The target is a RelE/StbE family mRNA interferase toxin from a type II toxin-antitoxin system of Gammaproteobacteria.

Target sequence: MRVRWLALALRDLEGITDYIAQDSPGAALRMADRIELCVQGLERHPEQGRAGRVSSTRELVVTSTPYLVVYRLNTQSVDILRVLHGAQQWPPGGS

Starting binder sequence: MGNYTPAQRRRLKELIEENMRRLAPDTPEELIERRAAALSEDPPASREALSEKLERLFPASEPGGVRRFLQFGYFFLEADKELRAE

Structure prediction before any mutation:
């Protein structure tokens, strides 16, 4: 399956890397590499994440990090919807 | 960022190349120069313009595109910061 990064997920990644880079540019790039590597694993194993809190989504914990990838399986692609810090509220405004 | 003289564009290219060699040392030298040139010849004037340019240079649909998008955003921002400190 082909992995597709949707716009909001790219914005999430930019925010994460911009934040870390204030202290350590090298750490920011290493974190980005780790997240992308975990997401890349979804090409071969698209169902490895857990059933997501939002209907029709799945969630993949990025190992050894506080980050969570929210994604959706389509017939031809794995769509990366969000990259969230585990402390962030999800879904937003959650009831 | 923005309003770069020709001398500043040349210096920006050098600084981006230096950042690439330091932070992505396994990158072939030919690609280092080509990618640094792409960012410094018509440098973006805002953070938004930088992101838009990087999406065109490194589409997320391409293998490794997201990694390059993030790396080169960072390489440019650090080079611009270093240029202003000179």
């Amino acid at each position: 399956m082909r992995v597709r990064w949707l716009a909001l997920a790219l914005r999430d990644l930019e925010g994460i890397t911009d934040y870390i880079a204030q202290d350590s540019p090298g750490a920011a790039l290493r974190m980005a590499d780790r997240i992308e590597l975990c997401v890349q694993g979804l090409e071969r194993h698209p169902e490895q994440g857990r059933a997501g809190r939002v209907s029709s989504t799945r969630e993949l914990v990025v190992t050894s990090t506080p980050y969570l990838v929210v994604y959706r399986l389509n017939t031809q692609s794995v769509d990366i919807l969000r990259v969230l810090h585990g402390a962030q509220q999800w879904p937003p405004g959650g009831s | 960022m923005g309003n770069y003289t020709p001398a500043q564009r040349r210096r920006l290219k050098e600084l981006i190349e230096e950042n690439m060699r330091r932070l992505a040392p396994d990158t072939p030298e030919e690609l280092i120069e080509r990618r640094a040139a792409a960012l410094s010849e018509d440098p973006p004037a805002s953070r938004e313009a930088l992101s838009e340019k990087l999406e065109r240079l490194f589409p997320a649909s391409e293998p490794g595109g997201v990694r390059r998008f993030l790396q080169f955003g960072y390489f440019f921002l650090e080079a611009d910061k270093e240029l202003r400190a000179e």

All structures and binding outcomes described here were computed rather than measured.

The first variant carried G73K in the binder's fourth helix, where Gly73 had made no steady contact with the target. After this mutation, the predicted affinity was higher. Lys73 formed salt bridges with the target's Glu14 and Asp18, and the neighboring Tyr74 gained hydrogen bonds and packing with target Thr17 while leaving Pro25. Placing a positive charge between two acids one helical turn apart probably helped. This variant became the parent sequence.

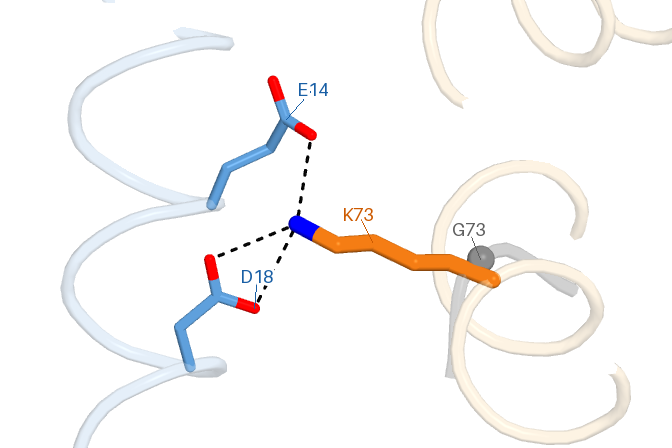
G73K beside target Glu14 and Asp18, with the old side chain gray, the new one orange and target residues blue. In every panel, a dashed line is a polar contact in that particular model; the text goes by what most predictions agree on, which may be fewer bonds.

S61E changed a binder loop serine that had no lasting target contact. With glutamate swapped in, the design was predicted to bind much like the parent sequence. Glu61 found no partner either, which likely explained the indifference, and the mutation was not kept.

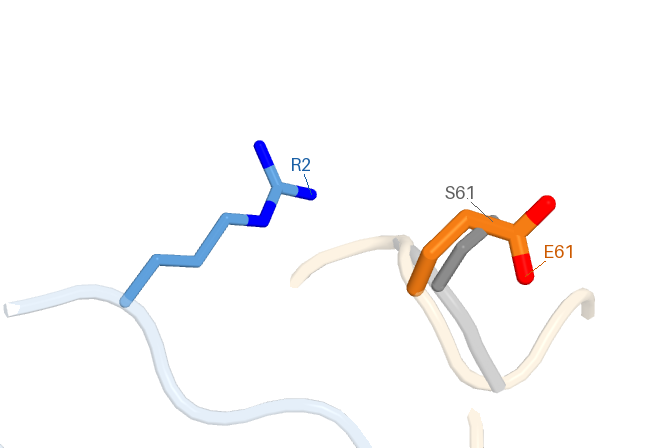
S61E with target Arg2.

Q71L replaced a fourth-helix glutamine that lay against target Leu29. Judged against the parent sequence, this variant's predicted hold was far looser. No reliable binding pose emerged, and Gln71 stayed. Leucine would seem a natural partner for another leucine, so the contacts did not explain the loss.

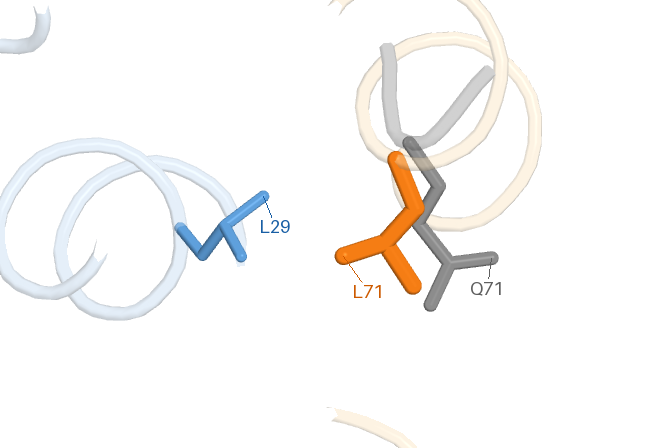
Q71L with target Leu29.

R67M, in the same helix, exchanged an arginine that formed a salt bridge with target Asp33. The mutation appeared beneficial to predicted binding and was carried forward. Met67 packed against the target's Ala32, Asp33 and Glu36. A flexible, nonpolar chain lying along alanine and the carbon portions of two acids may have been worth more than the ion pair.

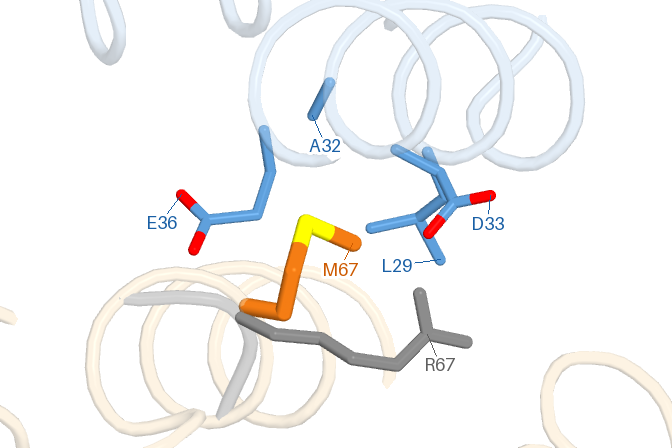
R67M with target Leu29, Ala32, Asp33 and Glu36.

K73E reversed the charge of the binder lysine that bridged target Glu14 and Asp18. Relative to the parent sequence, it greatly weakened the predicted association. The complex could not be modelled with confidence, plausibly because two attractions had become repulsions. Lys73 was retained.

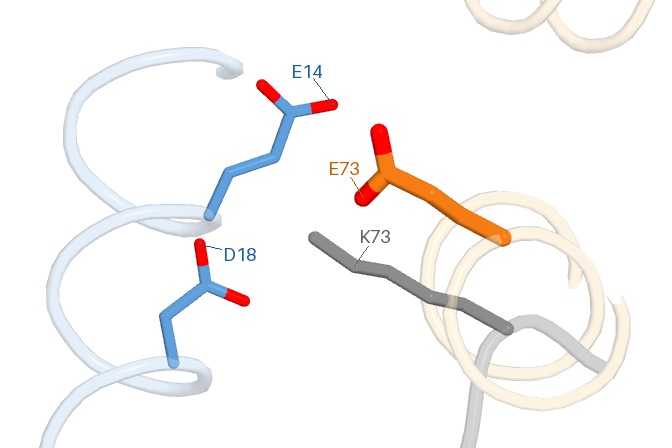
K73E with target Glu14 and Asp18.

F69Y and A79G came together in the fourth helix, where Phe69 rested on target Glu14 and Ala79 had no steady contact. After these mutations, the predicted affinity was much higher, and both entered the parent sequence. Tyr69 kept the packing and added a hydrogen bond to Glu14, while Gly79 remained out of contact. The binder's Tyr74 also gained packing on target Asp18, as did its Phe75 on Leu29. Better seating of the helix may have contributed, but neither mutation could be credited alone.

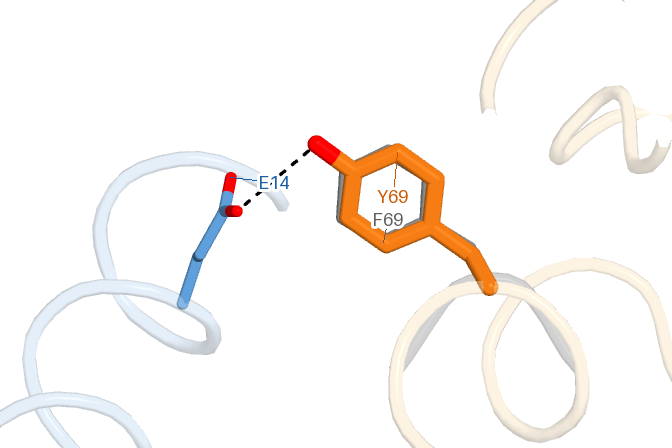
F69Y with target Glu14.

F75I and E78P altered two binder residues that packed on the target's Leu29 and Pro25, respectively. With both swapped in, the design was predicted to be a far weaker binder and was dropped. It had no dependable pose. Proline lacks the backbone NH that a helix needs, making E78P the likelier culprit, although it was not tested alone.

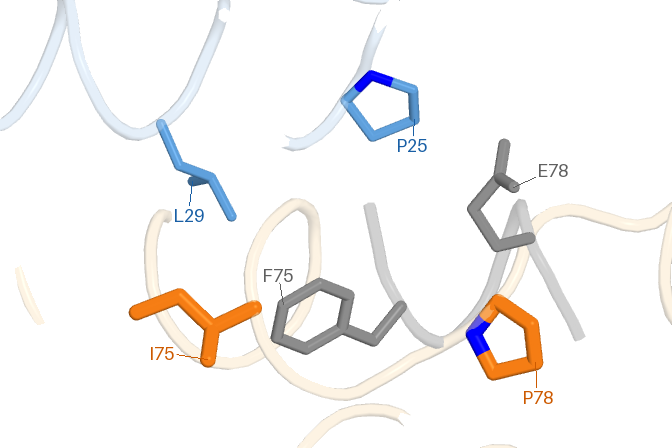
F75I and E78P laid onto the parent's pose, with target Pro25 and Leu29.

K73Y with E78W put aromatic rings in place of the lysine paired with target Glu14 and Asp18 and the glutamate lying on target Pro25. This variant's modelled hold was far looser than that of the parent sequence, which stood. No convincing pose was found. Tyrosine could not supply the lysine's charge, and the bulky tryptophan may have added to the cost.

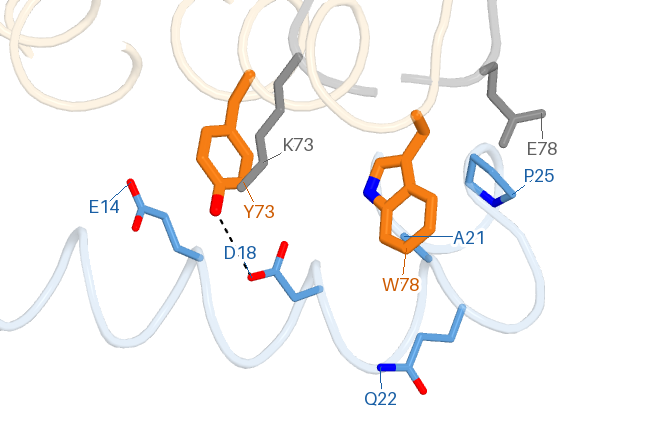
K73Y and E78W with target Glu14, Asp18, Ala21, Gln22 and Pro25.

K73A and Y74N shortened adjacent binder residues. Lys73 held its two salt bridges, while Tyr74 hydrogen-bonded to the side chains and backbone of target Thr17 and Asp18 and packed on both, as well as on Ala21 and Leu29. The pair appeared severely detrimental to predicted binding and was discarded. The binder could no longer be placed reliably, presumably because so much charge pairing and packing had been removed at once.

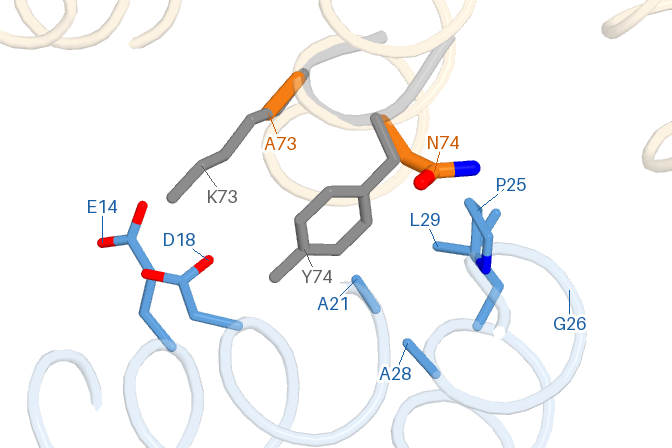
K73A and Y74N laid onto the parent's pose, with target residues including Glu14, Asp18, Ala21 and Leu29.

R47A removed a third-helix arginine that by then had no steady target contact, while M67F replaced the methionine on target Ala32, Asp33 and Glu36. Together they sharply weakened the predicted association, and neither was kept. Ala47 made no contact, and Phe67 touched the target's Leu29, Ala32 and Asp33 but not Glu36. Binder Tyr74 lost its packing on Asp18, and binder Phe75 came off Leu29. The rigid ring may have unsettled the helix, though losing positive charge near an acidic surface could also have mattered.

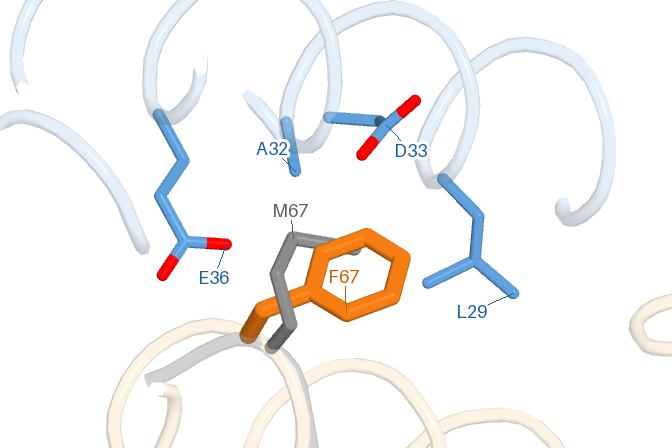
M67F with target Leu29, Ala32, Asp33 and Glu36.

A49E changed a third-helix alanine that did not engage the target. After this mutation, the computed affinity was about the same, and the parent sequence stayed in place. Glu49 was probably too distant from the target to matter.

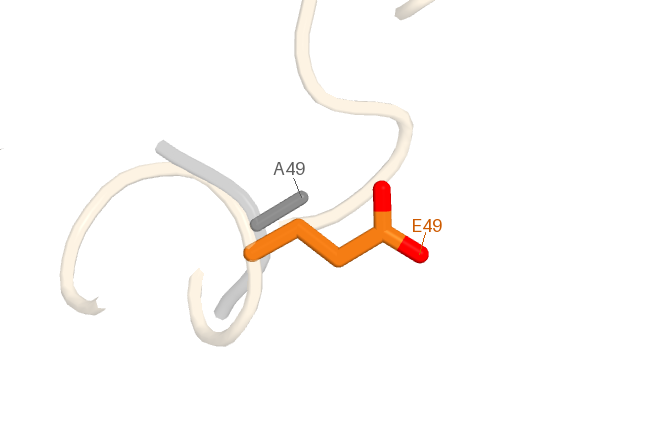
A49E, with no target residue close enough to be drawn.

V66I enlarged the binder valine on target Trp5 and Leu10, and the accompanying F75A removed the ring on target Leu29. With these swapped in, the design was predicted to be a stronger binder, and it became the parent sequence. Ile66 kept both partners, perhaps covering them more fully. Ala75 made no steady contact, but Leu23 of the binder's first helix now packed on the target's Pro25 and Leu29, possibly using the vacated space. The gain could not be divided between the mutations.

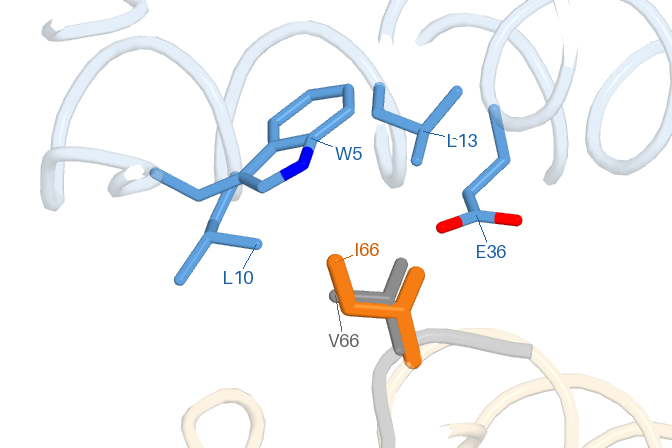
V66I with target Trp5, Leu10, Leu13 and Glu36.

I66V restored valine against target Trp5 and Leu10, while K73Y replaced the lysine bridging target Glu14 and Asp18. Judged against the parent sequence, the variant's predicted hold was looser, so it was set aside. Val66 touched the same residues as before, but Tyr73 offered only a hydrogen bond to Glu14. That was probably a poor trade for the salt bridges, although the smaller valine may have shared the blame.

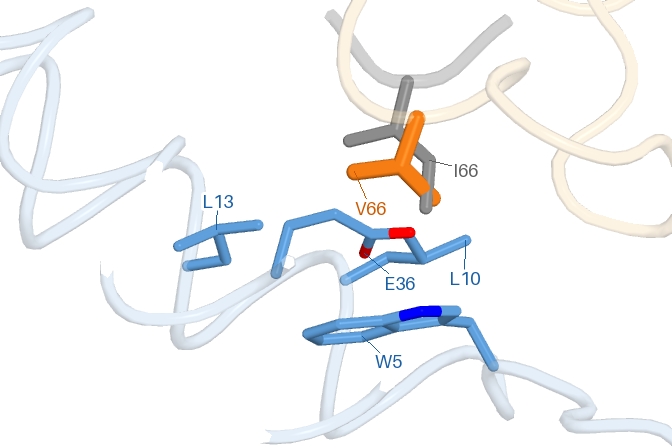
I66V with target Trp5, Leu10, Leu13 and Glu36.

L23K put a charge in place of the leucine on target Pro25 and Leu29, and K73R exchanged the base facing target Glu14 and Asp18. The combination appeared detrimental to predicted binding and was not adopted. Arg73 preserved both salt bridges and also packed on Glu14, whereas Lys23 only grazed Pro25. Lost nonpolar cover was therefore the more plausible cause, leaving arginine's own effect unresolved.

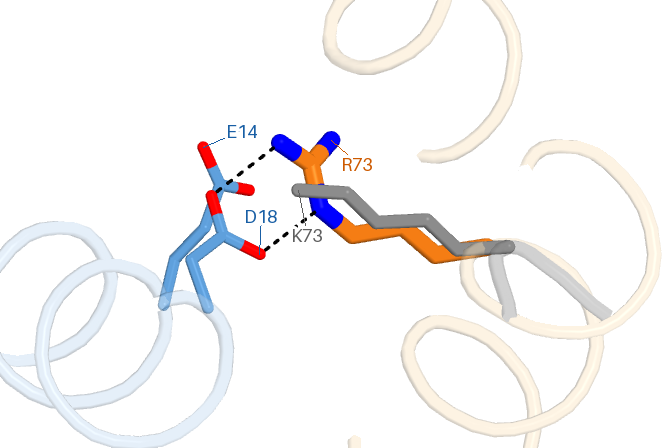
K73R with target Glu14 and Asp18.

Q8E changed a first-helix glutamine with no steady contact, and Y69M replaced the tyrosine that packed on and hydrogen-bonded to target Glu14. Relative to the parent sequence, the pair did not appreciably alter the predicted association and was not kept. Glu8 made no contact, and Met69 retained only the packing. The binder's Ser51 gained a hydrogen bond to Glu14, and its Glu55 came close to that same acid. The tyrosine hydroxyl thus seemed replaceable in this setting.

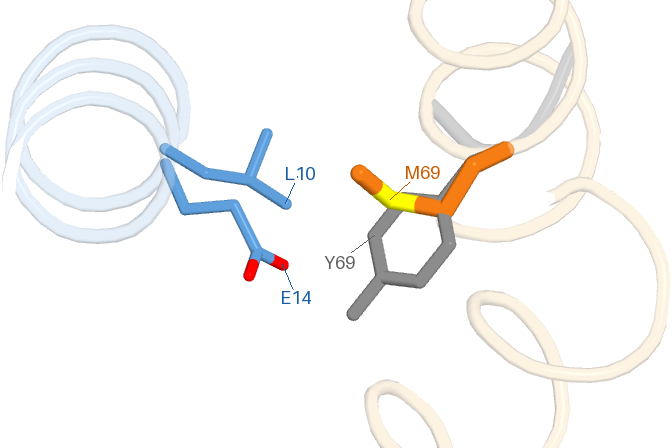
Y69M with target Leu10 and Glu14.

Y74S removed the binder ring that hydrogen-bonded to target Thr17 and Asp18 and lay across Thr17, Ala21, Pro25 and Leu29. After this mutation, the predicted affinity was far lower. The binder shifted to a different pose, in which Ser74 merely brushed target Trp5. Serine was presumably too short to fill the site, suggesting that Tyr74, which was retained, anchored the binder's position.

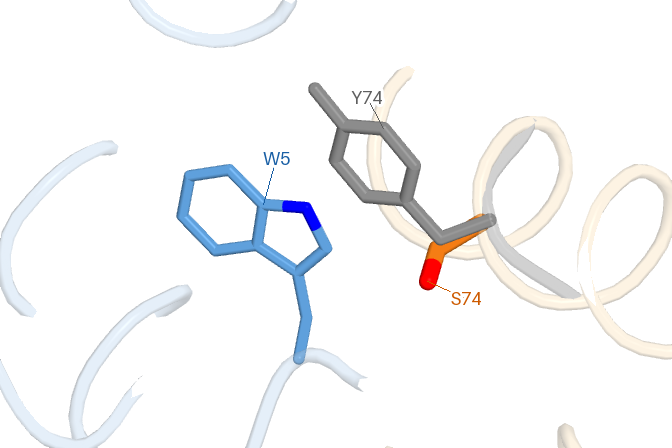
Y74S with target Trp5, the parent laid onto the variant's pose.

E78Y replaced the fourth-helix glutamate resting on target Pro25. With tyrosine swapped in, the design was expected to bind about as well as the parent sequence, which remained unchanged. Tyr78 kept the Pro25 contact and added a hydrogen bond to the backbone of target Ala21. At the edge of the site, such a bond may have done little more than replace one to water.

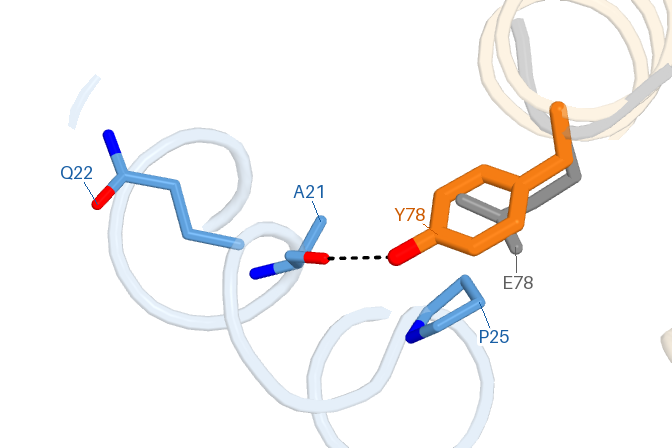
E78Y with target Ala21, Gln22 and Pro25.

S51E lengthened a third-helix serine that scarcely reached target Glu14. This variant's predicted hold was neither firmer nor looser than that of the parent sequence, and the mutation was not taken up. Glu51 sat near the like charges of target Glu14 and Asp18, but may have been exposed enough for water to soften the repulsion.

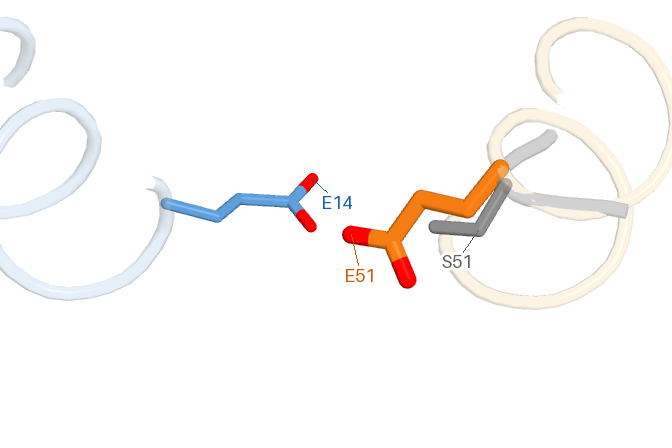
S51E with target Glu14.

The best design overall carried V66I, R67M, F69Y, G73K, F75A and A79G. It had a confidently modelled interface and was predicted to bind far better than the starting design.

Final binder sequence: MGNYTPAQRRRLKELIEENMRRLAPDTPEELIERRAAALSEDPPASREALSEKLERLFPASEPGGIMRYLQFKYAFLEGDKELRAE

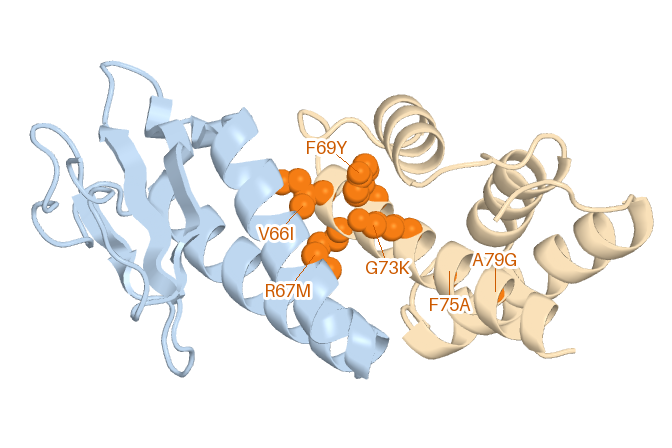
The whole final complex, with the target pale blue, the binder pale orange and side chains that differ from the start as orange spheres.

The predictions favored a binder whose fourth helix met both the acidic and the nonpolar parts of the target's helical face. At its center, they favored lysine at binder position 73, paired with target Glu14 and Asp18, and tyrosine at 74, hydrogen-bonding to Thr17 and Asp18 while covering Ala21, Pro25 and Leu29. Around these, the best design placed Ile66 on target Trp5 and Leu10, a flexible Met67 along Leu29, Ala32 and Asp33, Gln71 on Leu29, and Leu23 on Pro25 and Leu29. Binder position 69 packed on Glu14 as either tyrosine or methionine, 75 could be small, and 78 accepted glutamate or tyrosine.

The clearest things to avoid were an acid at binder position 73, serine at 74 and leucine at 71, each of which greatly lowered predicted binding on its own. Neutral replacements for Lys73, phenylalanine at 67, lysine at 23 and proline or tryptophan at 78 were also suspect, though seen only alongside other mutations. Adding acids at peripheral binder positions 49, 51 and 61 made little predicted difference.